A binder for this target has to settle on a mostly helical surface where greasy side chains sit among charged and polar ones. Burying the greasy part calls for well-fitting hydrophobic groups, while each acid or arginine nearby can reward the right partner or penalize the wrong one. The target is the effector-associated domain 2-containing protein from Amycolatopsis, possibly just one domain of it, and the binder is a nanobody. Everything here is computed, not measured: a model predicts the structures, and each effect comes from comparing how favorable it judges the interfaces to be.

Target sequence: MDSPFFRLVNALDAVPCIAGQSSRDLVIGQLRPAISGAIRYHAQRRLQVIEILRACLDHQGGVQELLTILAELEGDSLPLRRLVETFCEVLPRMGG

Starting nanobody: EVQLVESGGGLVQAGGSLRLSCVASGITFGYDFKAWYRQPPGNERDWVATIDPFFKLEADSVKGRFTVSRDNAKNTLYLQMNSLEPEDTATYYCWDVDEDIWGQGTLVTVSS

This is the structural model for those sequences.
Amino acid sequence: MDSPFFRLVNALDAVPCIAGQSSRDLVIGQLRPAISGAIRYHAQRRLQVIEILRACLDHQGGVQELLTILAELEGDSLPLRRLVETFCEVLPRMGG
Amino acid sequence: EVQLVESGGGLVQAGGSLRLSCVASGITFGYDFKAWYRQPPGNERDWVATIDPFFKLEADSVKGRFTVSRDNAKNTLYLQMNSLEPEDTATYYCWDVDEDIWGQGTLVTVSS
């Protein structure tokens, strides 16, 4: 439950513009084609969040691109701030 | 190529202040995400502070004492460290999340 990857999944899942399917699809559509094309569709929210996160982690610049899109759609929100903190805390240990 | 060079470390007494700098070169990404980390002797690297155009965040352990800032004209990231304590002793690194690169580090030693 406390794996670095699933900490990120939980934090991303909490972001309001990820919660709704249409806004989640908008986020996916704003990612560059190499990333958005790697995201398999899942109707189940948590599985779709996992796919988004994995695709962004697998591509250079993908994490920054995701965070930029979320910030442009959400502004500075507590869930988004927490997501950024979680990335900073875990990402070096995942790539490492 | 992206390169990061930290400077400004040194020996300082508890209660003192230091300002660290990280000069970046080769960066062409306008929304670059930069962070400070530190590695205490014999320990893992810990996150310290992060800045990008939308966020300015400091870890709870340094909040109120350390401030991250940037000067875009100089392509430089700063860490202002006030009220230093011996547990702040560490090698401080800047990190670019998108390039996944680290600088060489700058040593900060805080004596009691």
């Amino acid at each position: 439950m406390d794996s670095p990857f699933f900490r990120l999944v939980n934090a991303l899942d909490a972001v309001p513009c990820i919660a709704g399917q249409s806004s989640r699809d908008l986020v996916i559509g704003q990612l560059r084609p190499a990333i958005s094309g790697a995201i398999r569709y899942h109707a189940q929210r948590r599985l779709q969040v996992i796919e988004i996160l994995r695709a962004c982690l697998d591509h250079q610049g993908g994490v920054q691109e995701l965070l930029t899109i979320l910030a442009e759609l959400e502004g500075d929100s507590l869930p988004l701030r927490r997501l950024v903190e979680t990335f900073c805390e875990v990402l070096p240990r995942m790539g490492g | 190529e992206v390169q990061l060079v930290e400077s400004g470390g040194g020996l300082v007494q508890a209660g003192g202040s230091l300002r660290l700098s990280c000069v970046a070169s080769g960066i062409t990404f306008g929304y670059d995400f930069k962070a400070w980390y530190r590695q205490p002797p014999g320990n893992e690297r810990d996150w310290v502070a992060t800045i990008d155009p939308f966020f300015k965040l400091e870890a709870d352990s340094v909040k109120g004492r350390f401030t991250v800032s940037r000067d875009n004209a100089k392509n430089t990231l700063y860490l202002q460290m006030n009220s230093l304590e011996p547990e702040d002793t560490a090698t401080y690194y800047c990190w670019d999340v998108d390039e996944d690169i680290w600088g060489q580090g700058t040593l900060v030693t805080v004596s009691s």

Residues are numbered sequentially along each chain. In the starting model, the binder's CDR2 residues F54, F55 and L57 lie over target residues that include A71, L80, R81 and V84. F33 in CDR1 and the framework residue Y37 reach the target's C88, and binder E44 forms a salt bridge with target R93. This is the first current lead, and each mutant below is compared with the lead of its moment.

The first mutant carries F29L/F55L, two substitutions in CDR1 and CDR2. After F29L/F55L, the predicted affinity for the target is lower. F29 has no steady target contact to lose, whereas F55 sits against the target's A71, L80 and V84. Neither new leucine has a reliably modelled position. Losing the aromatic ring at 55 may matter, but the pair doesn't separate the two effects. The lead is unchanged.

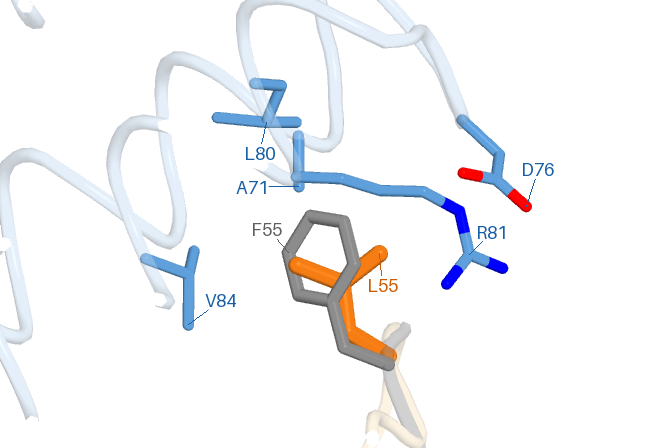
Close-up of F55L near target residues A71, D76, L80, R81 and V84, with the old side chain in gray, the new one in orange and the target in blue. Here and below, any dashes link polar atoms that lie close in one sampled model; only those that persist from model to model count as bonds in the text.

Next comes Y31D, in CDR1. We score the Y31D mutant, and the predicted verdict is inconsequential. Y31 makes no steady contact with the target, and D31 only grazes target Q64. Binder F55 also picks up a contact with target R81. Position 31 probably sits too far out of the interface for even a new negative charge to count. The lead stays as it is.

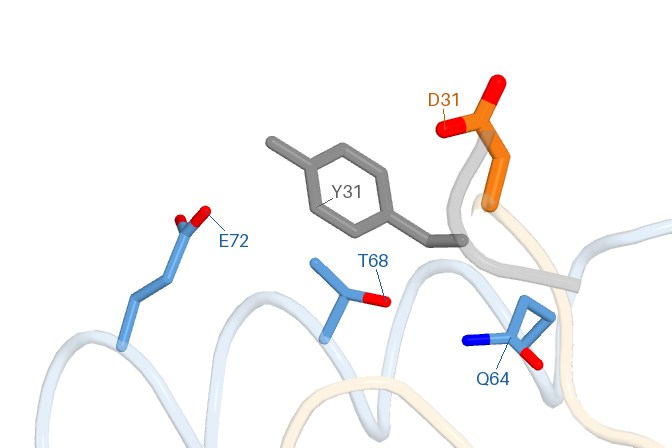
Close-up of Y31D with target residues Q64, T68 and E72.

The F54G mutant changes the first of the two adjacent CDR2 phenylalanines. For F54G and binding to the target, the predicted direction is sharply downward. F54 rests against the target's T68, A71 and E72; glycine has no side chain with which to replace those contacts, and the model can't place it with confidence. As a single substitution, this ties the predicted loss to position 54. The lead is kept.

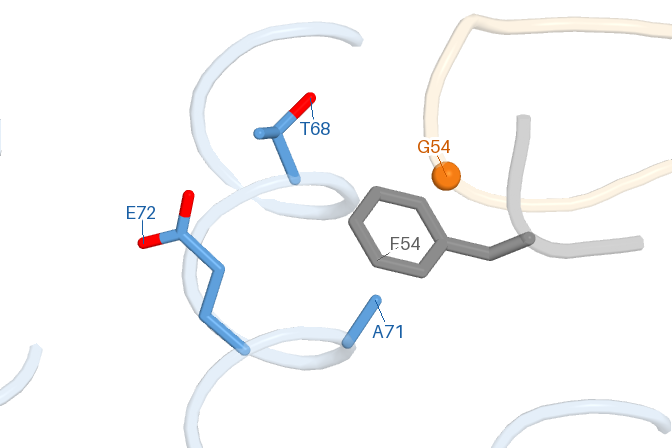
Close-up of F54G with target residues T68, A71 and E72.

F29Y/F55Q returns to positions 29 and 55. Swapped into the current lead, the F29Y/F55Q change is predicted to impair binding badly. Again F29 starts without a steady contact, and F55 starts against target A71, L80 and V84. Neither Y29 nor Q55 settles into a dependable position. A polar glutamine is likely a poor substitute for phenylalanine on that greasy patch, though the tyrosine could contribute to the loss. The lead doesn't change.

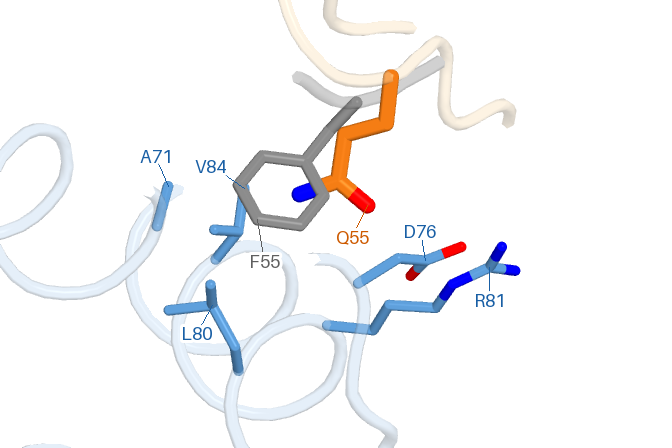
Close-up of F55Q with target residues A71, D76, L80, R81 and V84.

The next mutant pairs F33M in CDR1 with F55I in CDR2. Carrying F33M/F55I, the complex with the target is predicted to be less stable than the current lead. F33 has a backbone hydrogen bond to target Q64 and a side-chain contact with C88; M33 keeps company only with Q64. I55 reaches target L67 and V84 but gives up A71 and L80. Binder V97 gains F87, while binder D60 now lies close to the like-charged target E85. Both new side chains are hydrophobic but lack a ring, which may be part of the cost; the shares of each can't be told apart. The lead stands.

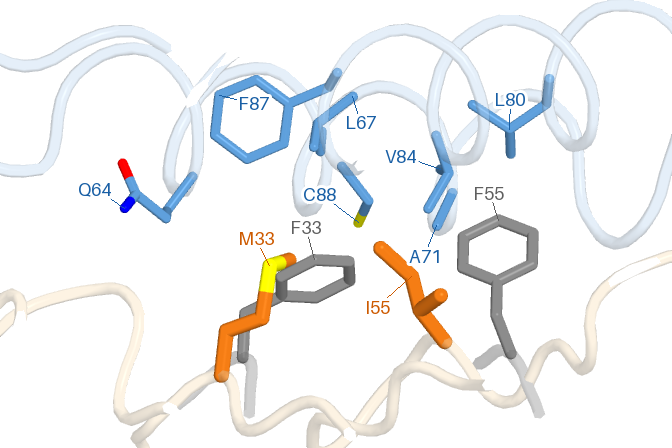
Close-up of F33M and F55I with target residues Q64, L67, A71, L80, V84, F87 and C88.

F29L/F33N changes two CDR1 positions. After F29L/F33N, the predicted affinity for the target is far lower. F29 has no steady contact, but F33 brings the Q64 hydrogen bond and the C88 contact, and the model places neither L29 nor N33 reliably. Polar asparagine probably suits the space beside C88 less well than a hydrophobic side chain, although L29 is not cleared of blame. The lead remains.

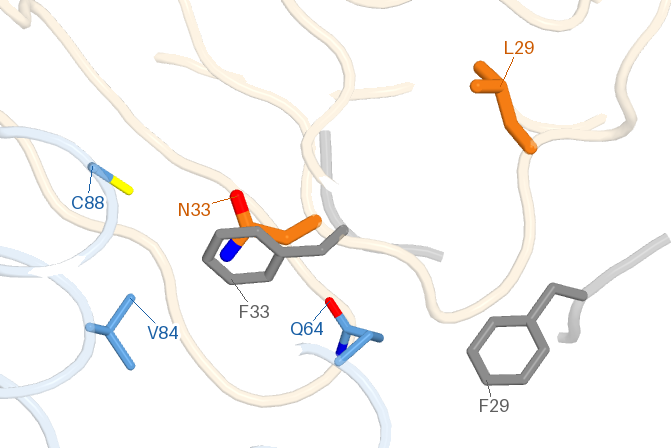
Close-up of F33N and F29L with target residues Q64, V84 and C88.

F55H/L57E alters two CDR2 contacts at once. We score the F55H/L57E mutant, and the predicted verdict is strongly detrimental. F55 covers target A71, L80 and V84, and L57 touches R81 and V84; neither H55 nor E57 finds a reliable position. Both substitutions replace greasy side chains with polar ones, a likely reason for the loss, and E57 also brings a negative charge into a region that includes target E85 as well as R81. The lead is retained.

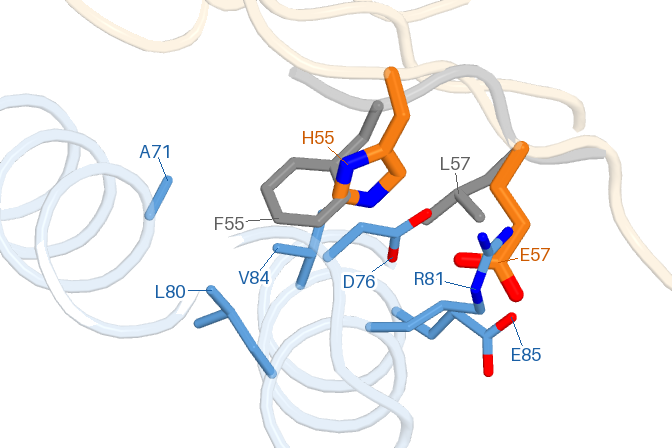
Close-up of L57E and F55H, laid onto the earlier design's pose, with target residues A71, D76, L80, R81, V84 and E85.

V97Q is a single substitution in CDR3. For V97Q and binding to the target, the predicted direction is neither up nor down. V97 makes only a slight contact with target L91, and Q97 makes a firmer one. The gain in contact may be offset by the cost of burying a polar group. The lead carries on unchanged.

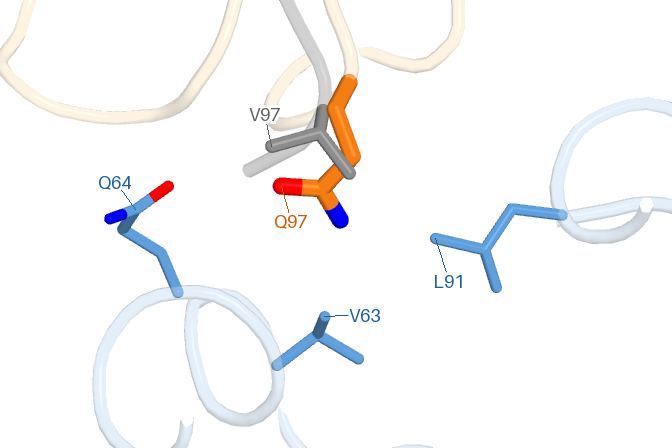
Close-up of V97Q with target residues V63, Q64 and L91.

F33L/D98N joins a CDR1 substitution to one in CDR3. Swapped into the current lead, the F33L/D98N change is predicted to boost binding. L33 keeps both the backbone hydrogen bond to target Q64 and the contact with C88, and N98 grazes Q60, G61 and Q64 just as D98 does. The only listed gain is between binder F55 and target R81. These contacts hardly explain the improvement, and the credit can't be divided. This mutant becomes the current lead, so L33 and N98 are carried forward.

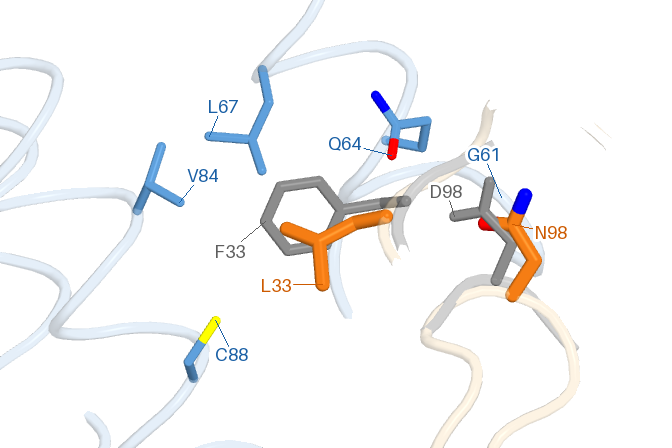
Close-up of F33L and D98N with target residues G61, Q64, L67, V84 and C88.

On that background, V97L revisits CDR3. Carrying V97L, the complex with the target is predicted to be more stable than the current lead. V97 lightly touches target V63, Q64 and L91; L97 makes solid contact with V63 and Q64. The longer hydrophobic side chain probably fills this spot better, and here a single substitution accounts for the change. L97 joins the lead.

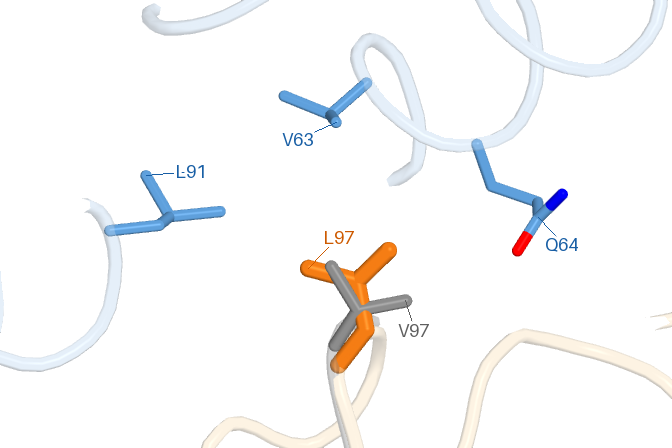
Close-up of V97L with target residues V63, Q64 and L91.

D32L replaces an acid in CDR1 with a greasy residue. After D32L, the predicted affinity for the target is about the same. Both D32 and L32 lie against target Q64, while binder L33 loses its contact with C88. Q64 is uncharged, which may be why it shows little preference between the two. The lead keeps D32.

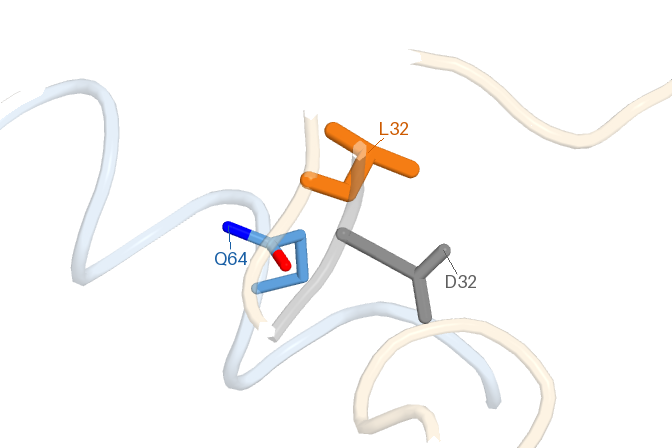
Close-up of D32L with target residue Q64.

T50E introduces a larger, negatively charged side chain in CDR2. We score the T50E mutant, and the predicted verdict is severely detrimental. T50 sits against target C88, but E50 has no dependable position. Its size and its charge, with target E85 in the same area, are both plausible causes. The lead keeps T50.

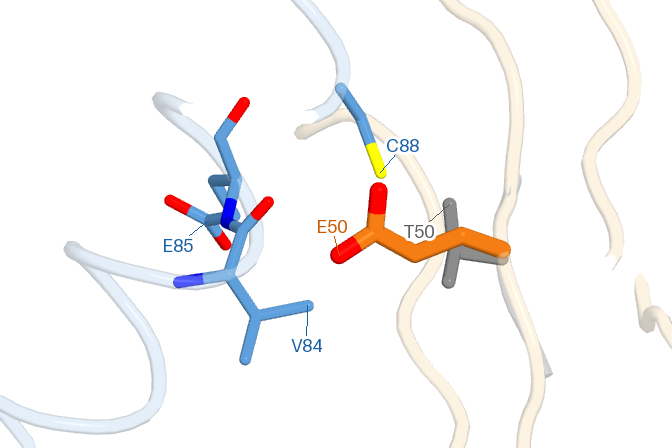
Close-up of T50E, laid onto the earlier design's pose, with target residues V84, E85 and C88.

D52T/E99T removes an acid from CDR2 and another from CDR3. For D52T/E99T and binding to the target, the predicted direction is upward. D52 lightly touches target Q64, whereas T52 lightly touches V84; E99 has no steady contact, and T99 grazes Q60. Larger changes occur elsewhere: binder Y37 reaches target L91, L57 reaches E85, and the backbone of K56 hydrogen-bonds to R81, while L33 loses C88 and W102 loses P92. Shedding negative charge near an interface that contains target acids may help, but the two substitutions are not separated. Both threonines enter the current lead.

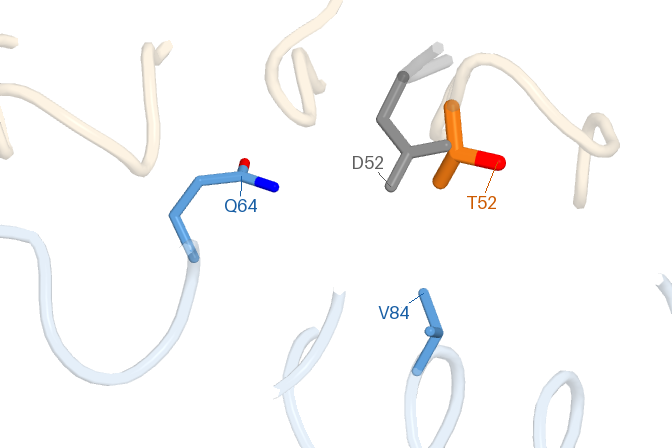
Close-up of D52T with target residues Q64 and V84.

F55M tests position 55 alone. Swapped into the current lead, the F55M change is predicted to impair binding. M55 touches the same target residues as F55: D76, L80, R81 and V84. Elsewhere, Y37 loses L91 and W47 loses E89, though L33 regains C88 and W102 regains P92. With the local contacts matched, the missing aromatic ring is a reasonable suspect. The lead keeps F55.

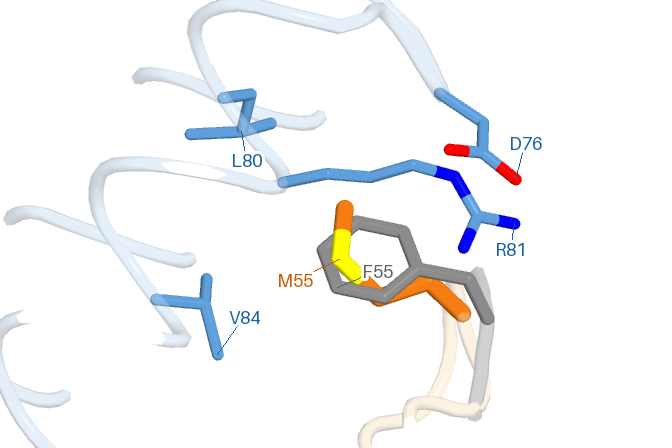
Close-up of F55M with target residues D76, L80, R81 and V84.

L97A trims the CDR3 leucine. Carrying L97A, the complex with the target is predicted to be less stable than the current lead. L97 contacts target V63, Q64 and F87, while A97 retains only Q64. L33 also loses its backbone hydrogen bond to Q64, and new contacts from F54 and W95 don't make up the difference. Alanine is probably too small to cover the greasy patch. The lead keeps L97.

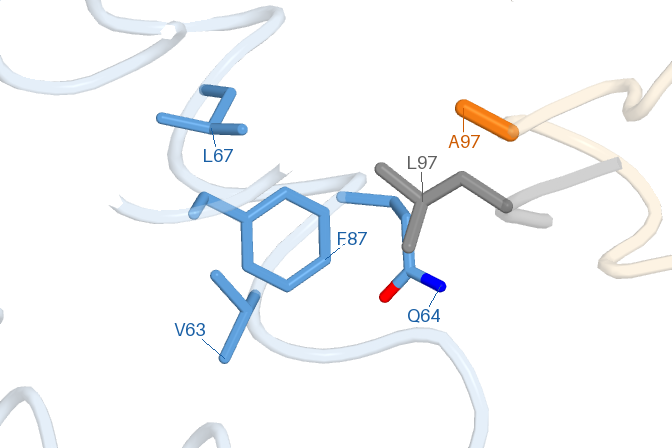
Close-up of L97A with target residues V63, Q64, L67 and F87.

T50N/T99V pairs a CDR2 substitution with one in CDR3. After T50N/T99V, the predicted affinity for the target is much lower. N50 still touches target C88, but V99 loses the slight contact with Q60. Binder Y37 no longer reaches L91, and K56 loses its backbone hydrogen bond to R81, although L33 gains V84 and C88. The bulkier, more polar N50 may disturb its surroundings, but the pair hides which substitution does the harm. The lead is unchanged.

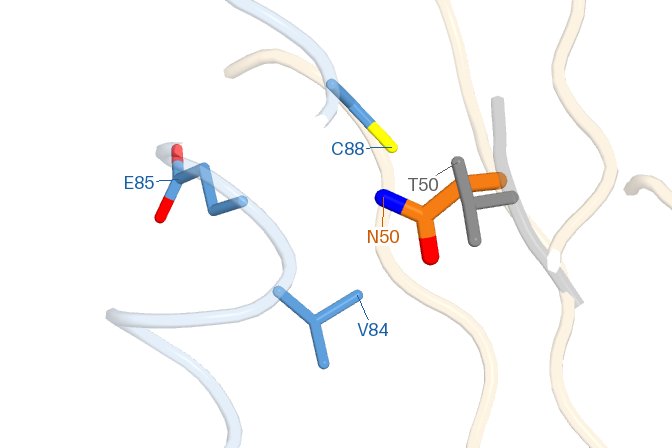
Close-up of T50N with target residues V84, E85 and C88.

The best design overall is therefore the start plus F33L/D52T/V97L/D98N/E99T, and its predicted gain over the start is large.

Final nanobody: EVQLVESGGGLVQAGGSLRLSCVASGITFGYDLKAWYRQPPGNERDWVATITPFFKLEADSVKGRFTVSRDNAKNTLYLQMNSLEPEDTATYYCWDLNTDIWGQGTLVTVSS

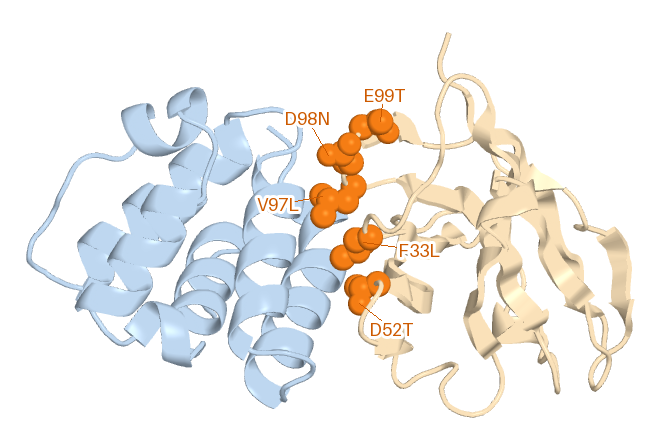
The whole final complex, with the target in pale blue, the binder in pale orange and the side chains that differ from the start as orange spheres.

What this target wants from a binder, as far as the predictions go, is a greasy CDR2 and a well-filled CDR3 contact. They favor phenylalanine at 54, where glycine alone is very costly, and at 55, where methionine alone is worse and leucine, isoleucine, glutamine and histidine all appear in losing pairs. At 97 they favor leucine, which covers target V63, Q64 and F87; valine and glutamine do less, and alanine gives up ground. Position 33 seems to want a hydrophobic side chain, with leucine in the best design, but every substitution there came with a partner.

Position 50, against target C88, favors small threonine. Glutamate is clearly disfavored there, and asparagine is suspect. Leucine at 57 looks worth keeping, though its replacement by glutamate was tested only alongside F55H. Threonine at both 52 and 99 is favored as a pair, and asparagine at 98 only together with L33. Positions 31 and 32 tolerate the changes tried and seem poor places to look for gains. In the framework, Y37 bonds through its side chain to the backbone of target C88, and E44 pairs with target R93; neither was varied, so keeping them is a sensible default, not a tested rule. Above all, the predictions advise against putting polar or acidic groups where CDR2 meets the target's greasy surface.